The target was a bacterial UPF0033 domain-containing protein.

Target sequence: MTPPIDRASLVPGATVDFEDMGCGDLAIALMDAMKPLQPGQILKVRALDSGAVEDIPAWCRMRGHALLLSPDEQDREHYYIQKGA

Starting antibody Fv, numbered sequentially along each chain: VH: EVQLQESGPSLVKPSQTLSLTCSVTGDSITKRAWSWIRKFPGNKLEYMGYILRFGTLRYHPSLKSRISITRDTSKNQYYLQLNSVTTEDTATYYCARRSGKYWGQGTSVTVSS VL: DIVLTQSPATLSVTPGDSVSLSCRASQSIRDNLHWYQQKSHESPRLLIKYASKLLSGIPSRFSGSGSGTDFTLSINSVETEDFGMYFCQQNRESPLTFGGGTKLEIK

Folding the sequences together gives this model.
Amino acid sequence: MTPPIDRASLVPGATVDFEDMGCGDLAIALMDAMKPLQPGQILKVRALDSGAVEDIPAWCRMRGHALLLSPDEQDREHYYIQKGA
Amino acid sequence: EVQLQESGPSLVKPSQTLSLTCSVTGDSITKRAWSWIRKFPGNKLEYMGYILRFGTLRYHPSLKSRISITRDTSKNQYYLQLNSVTTEDTATYYCARRSGKYWGQGTSVTVSS
Amino acid sequence: DIVLTQSPATLSVTPGDSVSLSCRASQSIRDNLHWYQQKSHESPRLLIKYASKLLSGIPSRFSGSGSGTDFTLSINSVETEDFGMYFCQQNRESPLTFGGGTKLEIK
Repeated sequence: MTPPIDRASLVPGATVDFEDMGCGDLAIALMDAMKPLQPGQILKVRALDSGAVEDIPAWCRMRGHALLLSPDEQDREHYYIQKGA
Repeated sequence: EVQLQESGPSLVKPSQTLSLTCSVTGDSITKRAWSWIRKFPGNKLEYMGYILRFGTLRYHPSLKSRISITRDTSKNQYYLQLNSVTTEDTATYYCARRSGKYWGQGTSVTVSS
Repeated sequence: DIVLTQSPATLSVTPGDSVSLSCRASQSIRDNLHWYQQKSHESPRLLIKYASKLLSGIPSRFSGSGSGTDFTLSINSVETEDFGMYFCQQNRESPLTFGGGTKLEIK
């Protein structure tokens, strides 16, 4: 049984705000933001585009990153992405 | 509060390069995406291009051969260059944060002999 | 490029009238449609994001609807400060594009 991830325990290695950046621009921005991180580090992303709820999880799967948290009741705007190996 | 201000010449001759500066206060230009937009006589708006947070550029295809957007992070400024202007480039030029929430006041540029 | 077609080009109305402005996209843009107001001698003002999400500080008489290709901005009981230009803008794909605008003017 996996306990819920405690948002307060996540320490981002970088934080970026992409505002309402859409689809194609978002993917490029995510790739660029991940480049300076080491595997295991966390990127905190603010993404307001309505498609991000589908696009970011798909991007994480394609790139081999772990999506630790998505927007929820406590935080409606942020994604926490852990860089894969 | 975020503020943007355009500066540059109000008159440019045909075939010359239009150069504009956007000065940003209240936000770091390395944290956002920043745009140039122009409004032609007749109230038509064109999204000229923008620079993404990490330096990637997006230009309107019709301008790609003539446009350059750059930034100077030490001055918290970003710039527009538009080469080989014609009278068709006469417009009010705006800098804006890409999100659309913050705009400069606009600067009127006339291209005339 | 995604073309946004706004209609009508001009709306002449009396304060107190309710109006609807149309924006049609040349292909589906989901809900990635934003609405701006621009008055004379002012910069564009963002009113609505994502077809229907009213920005903070914008009067509740403004509302937006639609998805896919057909979008509407509605103003319930137009006030004198509402006259000016209205533009739709798509944020689905580059290049970002604006509609041709609708002028809302006093009759």

All structures and binding outcomes described here were computed rather than measured.

The first trial, heavy p.Ala33Gly/heavy p.Phe54Arg/light p.Tyr50Leu, was predicted to be harmful. Heavy Ala33 had only grazed target Met21, but heavy Phe54 had rested against target Val16, Phe18, Asp32 and Ala33, and light Tyr50 had hydrogen-bonded to the target's Asp20 backbone. The variant could not be placed reliably, and no single substitution could be blamed.

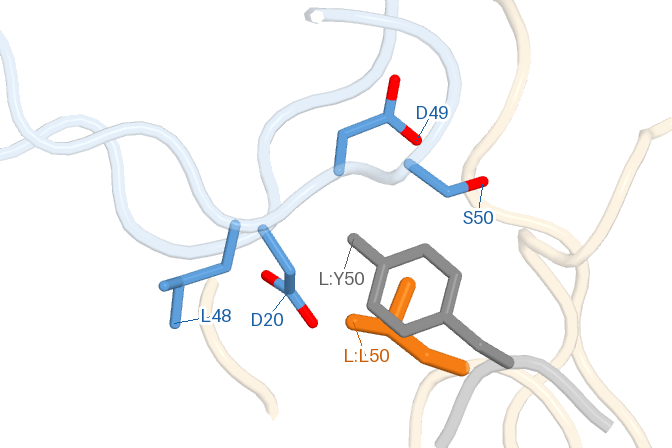
Light p.Tyr50Leu is shown near target Asp20, Asp49 and Ser50, with the old side chain gray, the new one orange and target residues blue. The close-ups each come from a single predicted structure, whose polar contacts are dashed; some don't hold up in repeat predictions, and the text doesn't count them.

Light p.Ile29Val, also made on the starting design, was expected to reduce affinity. This CDR-L1 isoleucine had no persistent target contact, and the variant gave no dependable pose, so contacts did not explain the result.

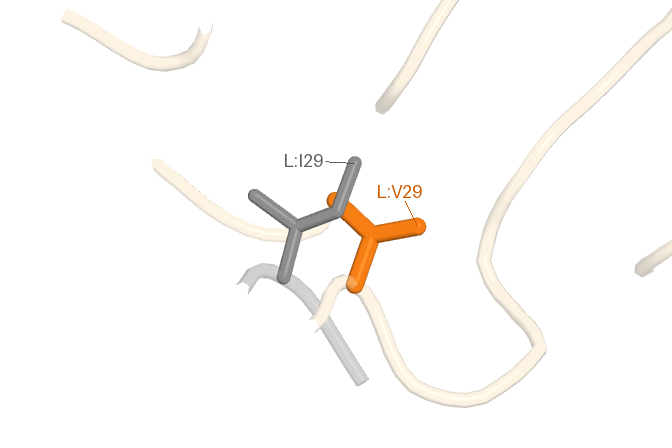
Light p.Ile29Val is shown with no target residue close enough to draw.

Heavy p.Thr56Leu was predicted to diminish binding. In CDR-H2, the threonine had lain against target Ile28 and hydrogen-bonded to target Asp32. No reliable complex emerged with leucine, whose lack of a hydroxyl may have mattered beside the aspartate.

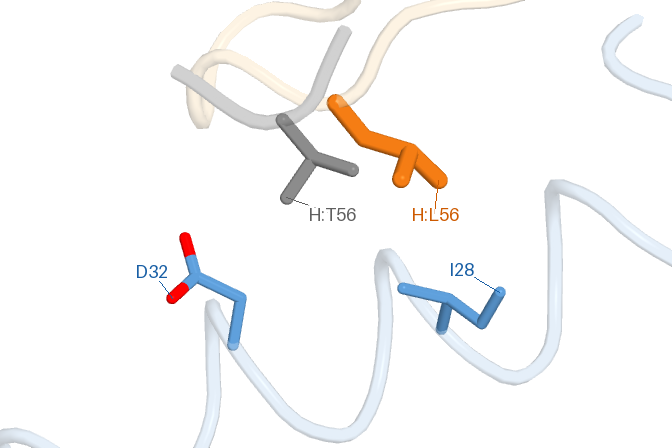
Heavy p.Thr56Leu is shown with target Ile28 and Asp32.

With light p.Asn91Tyr, the antibody was predicted to bind worse. The CDR-L3 asparagine had hydrogen-bonded to the backbone of target Asp20. A bulky ring may have been unable to replace that compact amide, although the variant's placement was too uncertain to tell.

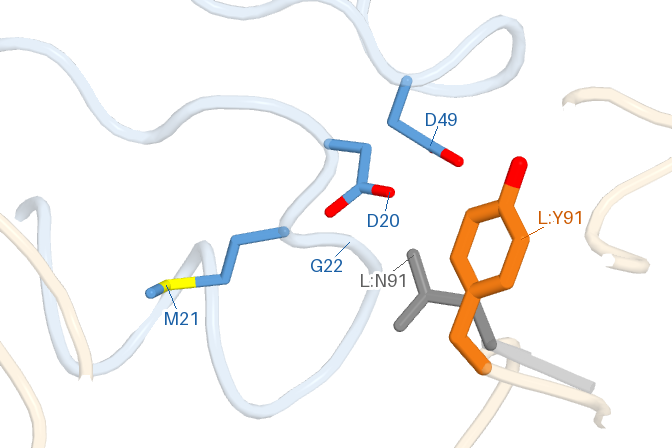
Light p.Asn91Tyr is shown with target Asp20, Met21, Gly22 and Asp49.

Heavy p.Ser99Trp was predicted to be helpful and gave the new working design. The CDR-H3 serine had only brushed target Glu19 and Asp20, whereas tryptophan packed against target Met21 and Asp25, plausibly burying more surface. In CDR-H2, heavy Leu52 gained contact with target Ala29 and Asp32, and heavy Arg53 traded packing on target Val16 for a hydrogen bond to the target's Thr15 backbone.

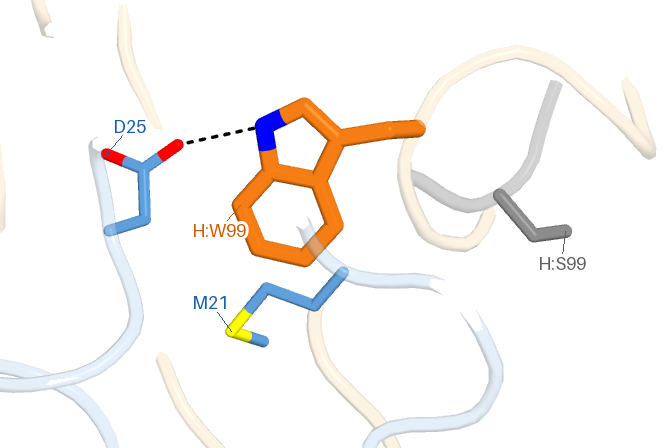
Heavy p.Ser99Trp is shown near target Met21 and Asp25, with the old binder laid onto the new pose.

On this background, heavy p.Gly55His was predicted to be harmful. The backbone of the CDR-H2 glycine had hydrogen-bonded to target Asp32, while histidine merely skimmed target Asp32 and Lys35. The salt bridge from heavy Arg58 to target Asp25 also disappeared. Glycine permits backbone angles that other residues resist, and the loop may have needed them.

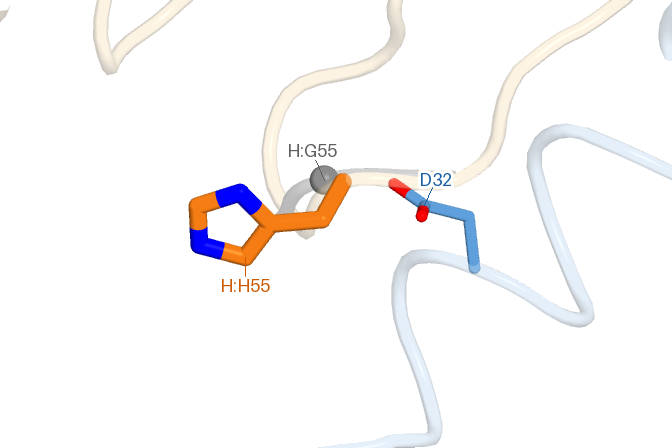
Heavy p.Gly55His is shown beside target Asp32.

The next trial, heavy p.Leu52Phe/light p.Tyr50Leu/light p.Ser94Asn, was expected to enhance affinity, and all three substitutions were kept. Heavy Phe52 retained leucine's contacts with target Ile28, Ala29 and Asp32 and reached Asp25 on the same helix. In CDR-L3, light Ser94 had touched target Gly24, whereas asparagine hydrogen-bonded to that residue's backbone and to target Asp25. In CDR-L2, light Leu50 still lay against target Asp20 but lost tyrosine's hydrogen bonds to the target's Asp20 backbone and Asp49. The gains presumably outweighed the losses, but individual contributions were not isolated.

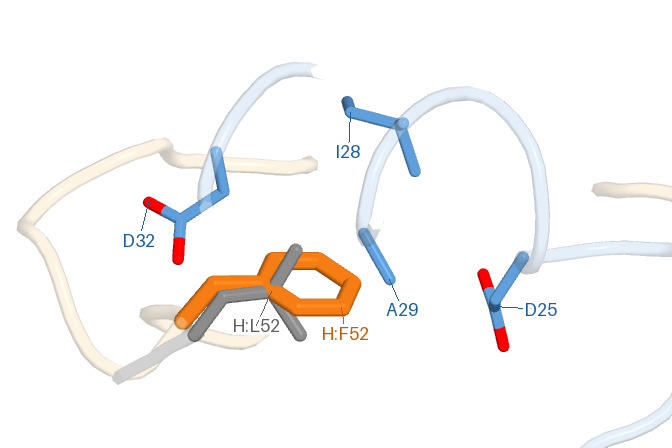
Heavy p.Leu52Phe is shown with target Asp25, Ile28, Ala29 and Asp32.

Heavy p.Phe54Ser was predicted to diminish binding sharply. The phenylalanine had covered target Asp32, Ala33 and Pro36 while its backbone hydrogen-bonded to that aspartate. Serine yielded no trustworthy pose, suggesting that a small polar side chain could not replace the ring's broad packing surface.

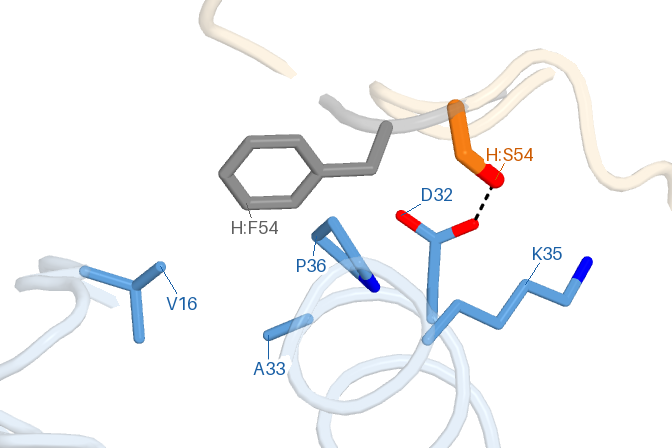
Heavy p.Phe54Ser is shown with target Val16, Asp32, Ala33, Lys35 and Pro36.

Light p.Arg30Tyr was expected to reduce affinity. The CDR-L1 arginine had formed a salt bridge with target Asp55, whereas tyrosine found no lasting partner, and light Asn32 lost its hydrogen bond to target Asp49. A positive charge probably suited this acidic patch better than a neutral ring.

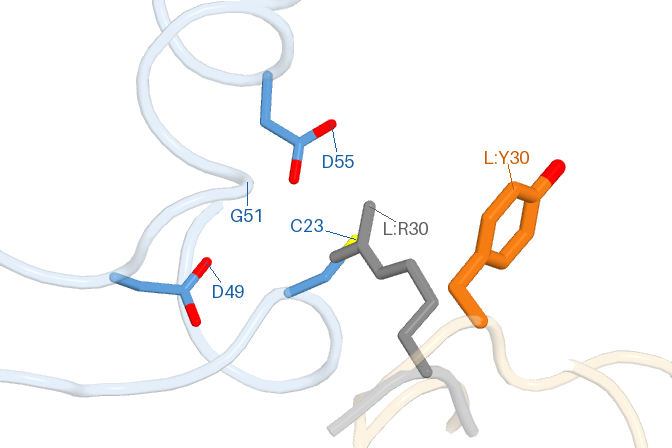
Light p.Arg30Tyr is shown with target Cys23, Asp49, Gly51 and Asp55.

Heavy p.Arg53Pro/heavy p.Trp99Ser was predicted to boost binding greatly, and both substitutions entered the working design. Heavy Pro53 gave up arginine's hydrogen bonds to target Thr15 and Asp32 and settled against target Val16. The restored heavy Ser99 hydrogen-bonded to target Glu19, replacing tryptophan's contact with target Met21. CDR-H1 also engaged target Asp17, through a backbone-to-backbone hydrogen bond from heavy Lys31 and a salt bridge from heavy Arg32. Proline's rigidity may have helped seat the loops against this target strand, although the two substitutions were not separated here.

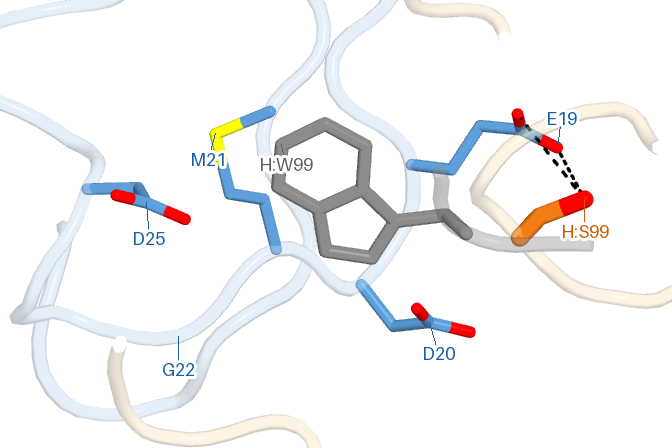
Heavy p.Trp99Ser is shown with target Glu19, Asp20, Met21 and Asp25.

The variant heavy p.Phe52Leu/heavy p.Pro53Gln/light p.Leu50Tyr was predicted to bind worse. The pose shifted, and heavy Leu52 touched only target Met21, where phenylalanine had also spanned the helix. Heavy Gln53 exchanged contact with target Val16 for packing on target Phe18 and a hydrogen bond to the target's Asp17 backbone. Light Tyr50 recovered its hydrogen bonds to target Asp20 and Asp49, but heavy Lys31 lost its backbone pairing. The added polar contacts apparently failed to compensate.

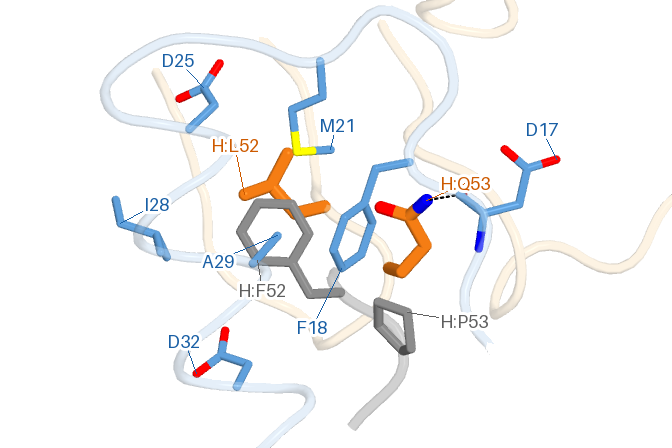
Heavy p.Phe52Leu/heavy p.Pro53Gln is shown with target Asp17, Phe18, Met21, Ile28 and Asp32.

Heavy p.Pro53Ile was predicted to be very harmful. Isoleucine preserved the contact with target Val16 and even added a backbone hydrogen bond to target Asp32. However, target Asp17 lost both its backbone pairing with heavy Lys31 and its packing against heavy Arg32. This suggested that proline's value lay in shaping the backbone more than in its hydrophobicity.

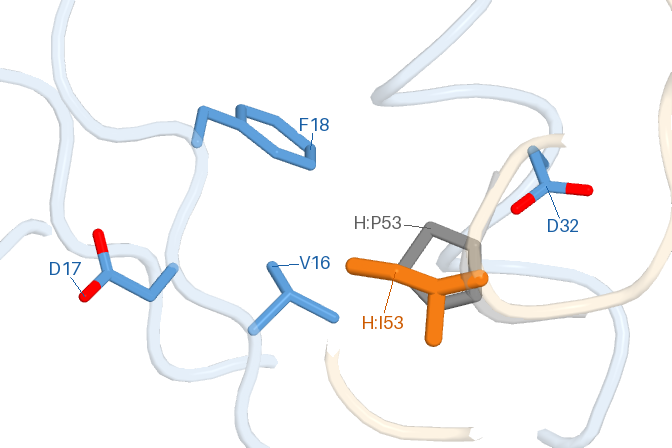
Heavy p.Pro53Ile is shown with target Val16, Asp17, Phe18 and Asp32.

Heavy p.Arg98Thr was expected to enhance affinity and was carried forward. The CDR-H3 arginine had leaned on target Met21 and formed a salt bridge with target Asp25, whereas threonine made no consistent target contact. Light Asn91 also lost a hydrogen bond to target Asp20. These changes did not explain the improvement.

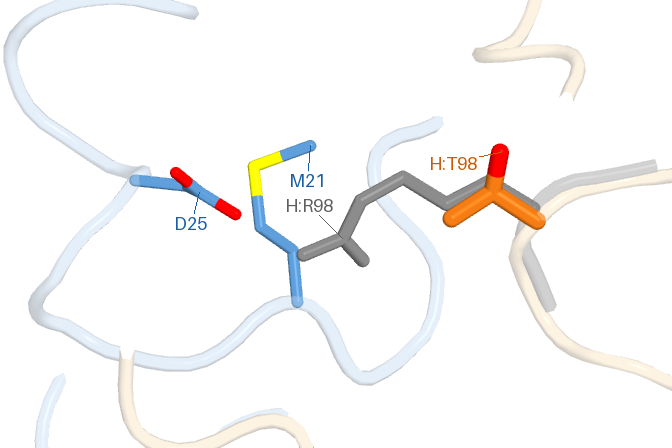
Heavy p.Arg98Thr is shown with target Met21 and Asp25.

With heavy p.Lys31Thr/heavy p.Phe52Ala/heavy p.Ser99Pro, the antibody was predicted to bind far worse than the working design. Heavy Thr31 scarcely reached target Asp17, with which lysine had paired backbones. Heavy Ala52 lost all of the ring's packing on target Met21 and the helix. Heavy Pro99 lay against target Glu19 and Asp20 without serine's hydrogen bond. Removing the ring was a plausible cause, but any of the three could have contributed.

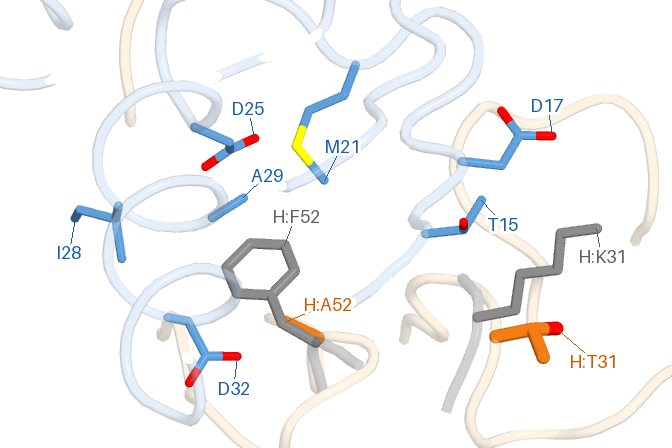
Heavy p.Lys31Thr/heavy p.Phe52Ala is shown with target Asp17, Met21, Asp25, Ile28 and Asp32.

Heavy p.Gly55Leu was expected to reduce affinity severely. Glycine's backbone hydrogen bond to target Asp32 vanished, and leucine made no stable contact in return. Heavy Phe52 lost its packing on target Ile28 and Asp32, and heavy Phe54 lost its backbone bond to that aspartate. Together with the histidine result, this suggested that the loop needed glycine to fit against the helix.

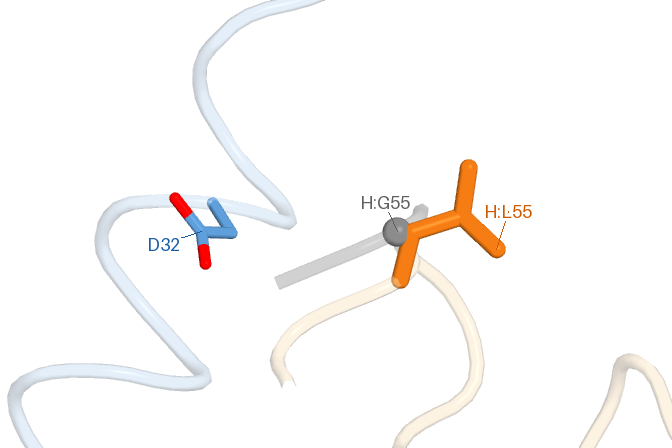
Heavy p.Gly55Leu is shown beside target Asp32.

The best design overall carried heavy p.Leu52Phe/heavy p.Arg53Pro/heavy p.Arg98Thr/light p.Tyr50Leu/light p.Ser94Asn and was predicted to bind far better than the starting antibody.

Final sequence: VH: EVQLQESGPSLVKPSQTLSLTCSVTGDSITKRAWSWIRKFPGNKLEYMGYIFPFGTLRYHPSLKSRISITRDTSKNQYYLQLNSVTTEDTATYYCARTSGKYWGQGTSVTVSS VL: DIVLTQSPATLSVTPGDSVSLSCRASQSIRDNLHWYQQKSHESPRLLIKLASKLLSGIPSRFSGSGSGTDFTLSINSVETEDFGMYFCQQNRENPLTFGGGTKLEIK

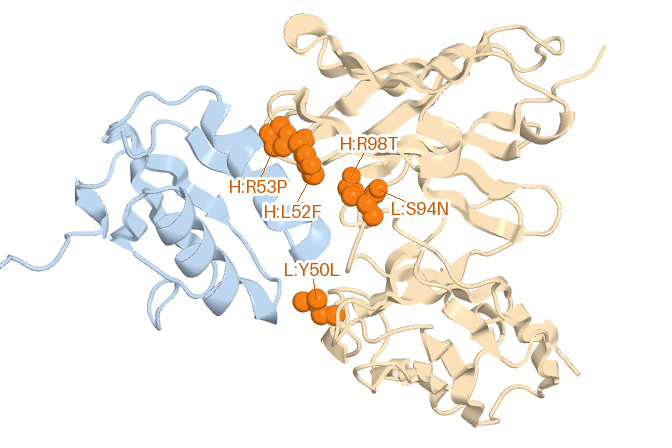
The final complex is shown with the target pale blue, the binder pale orange and side chains that differ from the start as orange spheres.

The predictions favored a binder with CDR-H2 fitted closely to the target helix around Asp32. They preferred aromatic rings at heavy 52 and 54, proline at heavy 53 beside target Val16, glycine at heavy 55 and a hydrogen-bonding threonine at heavy 56.

Around this core, they favored polar and basic partners for the target's acidic residues. Heavy Lys31 and Arg32 met target Asp17, heavy Tyr50 and Arg58 met target Asp25, and heavy Arg97 and Ser99 met target Glu19. Light Arg30 paired with target Asp49, and the compact light Asn91 bonded to the target's Asp20 backbone.

The changes to avoid, according to the predictions, were shrinking either phenylalanine, replacing the proline or glycine, putting leucine at heavy 56 or tyrosine at light 30 or 91, and shortening light Ile29. Not every salt bridge was worth keeping, since threonine was preferred to arginine at heavy 98.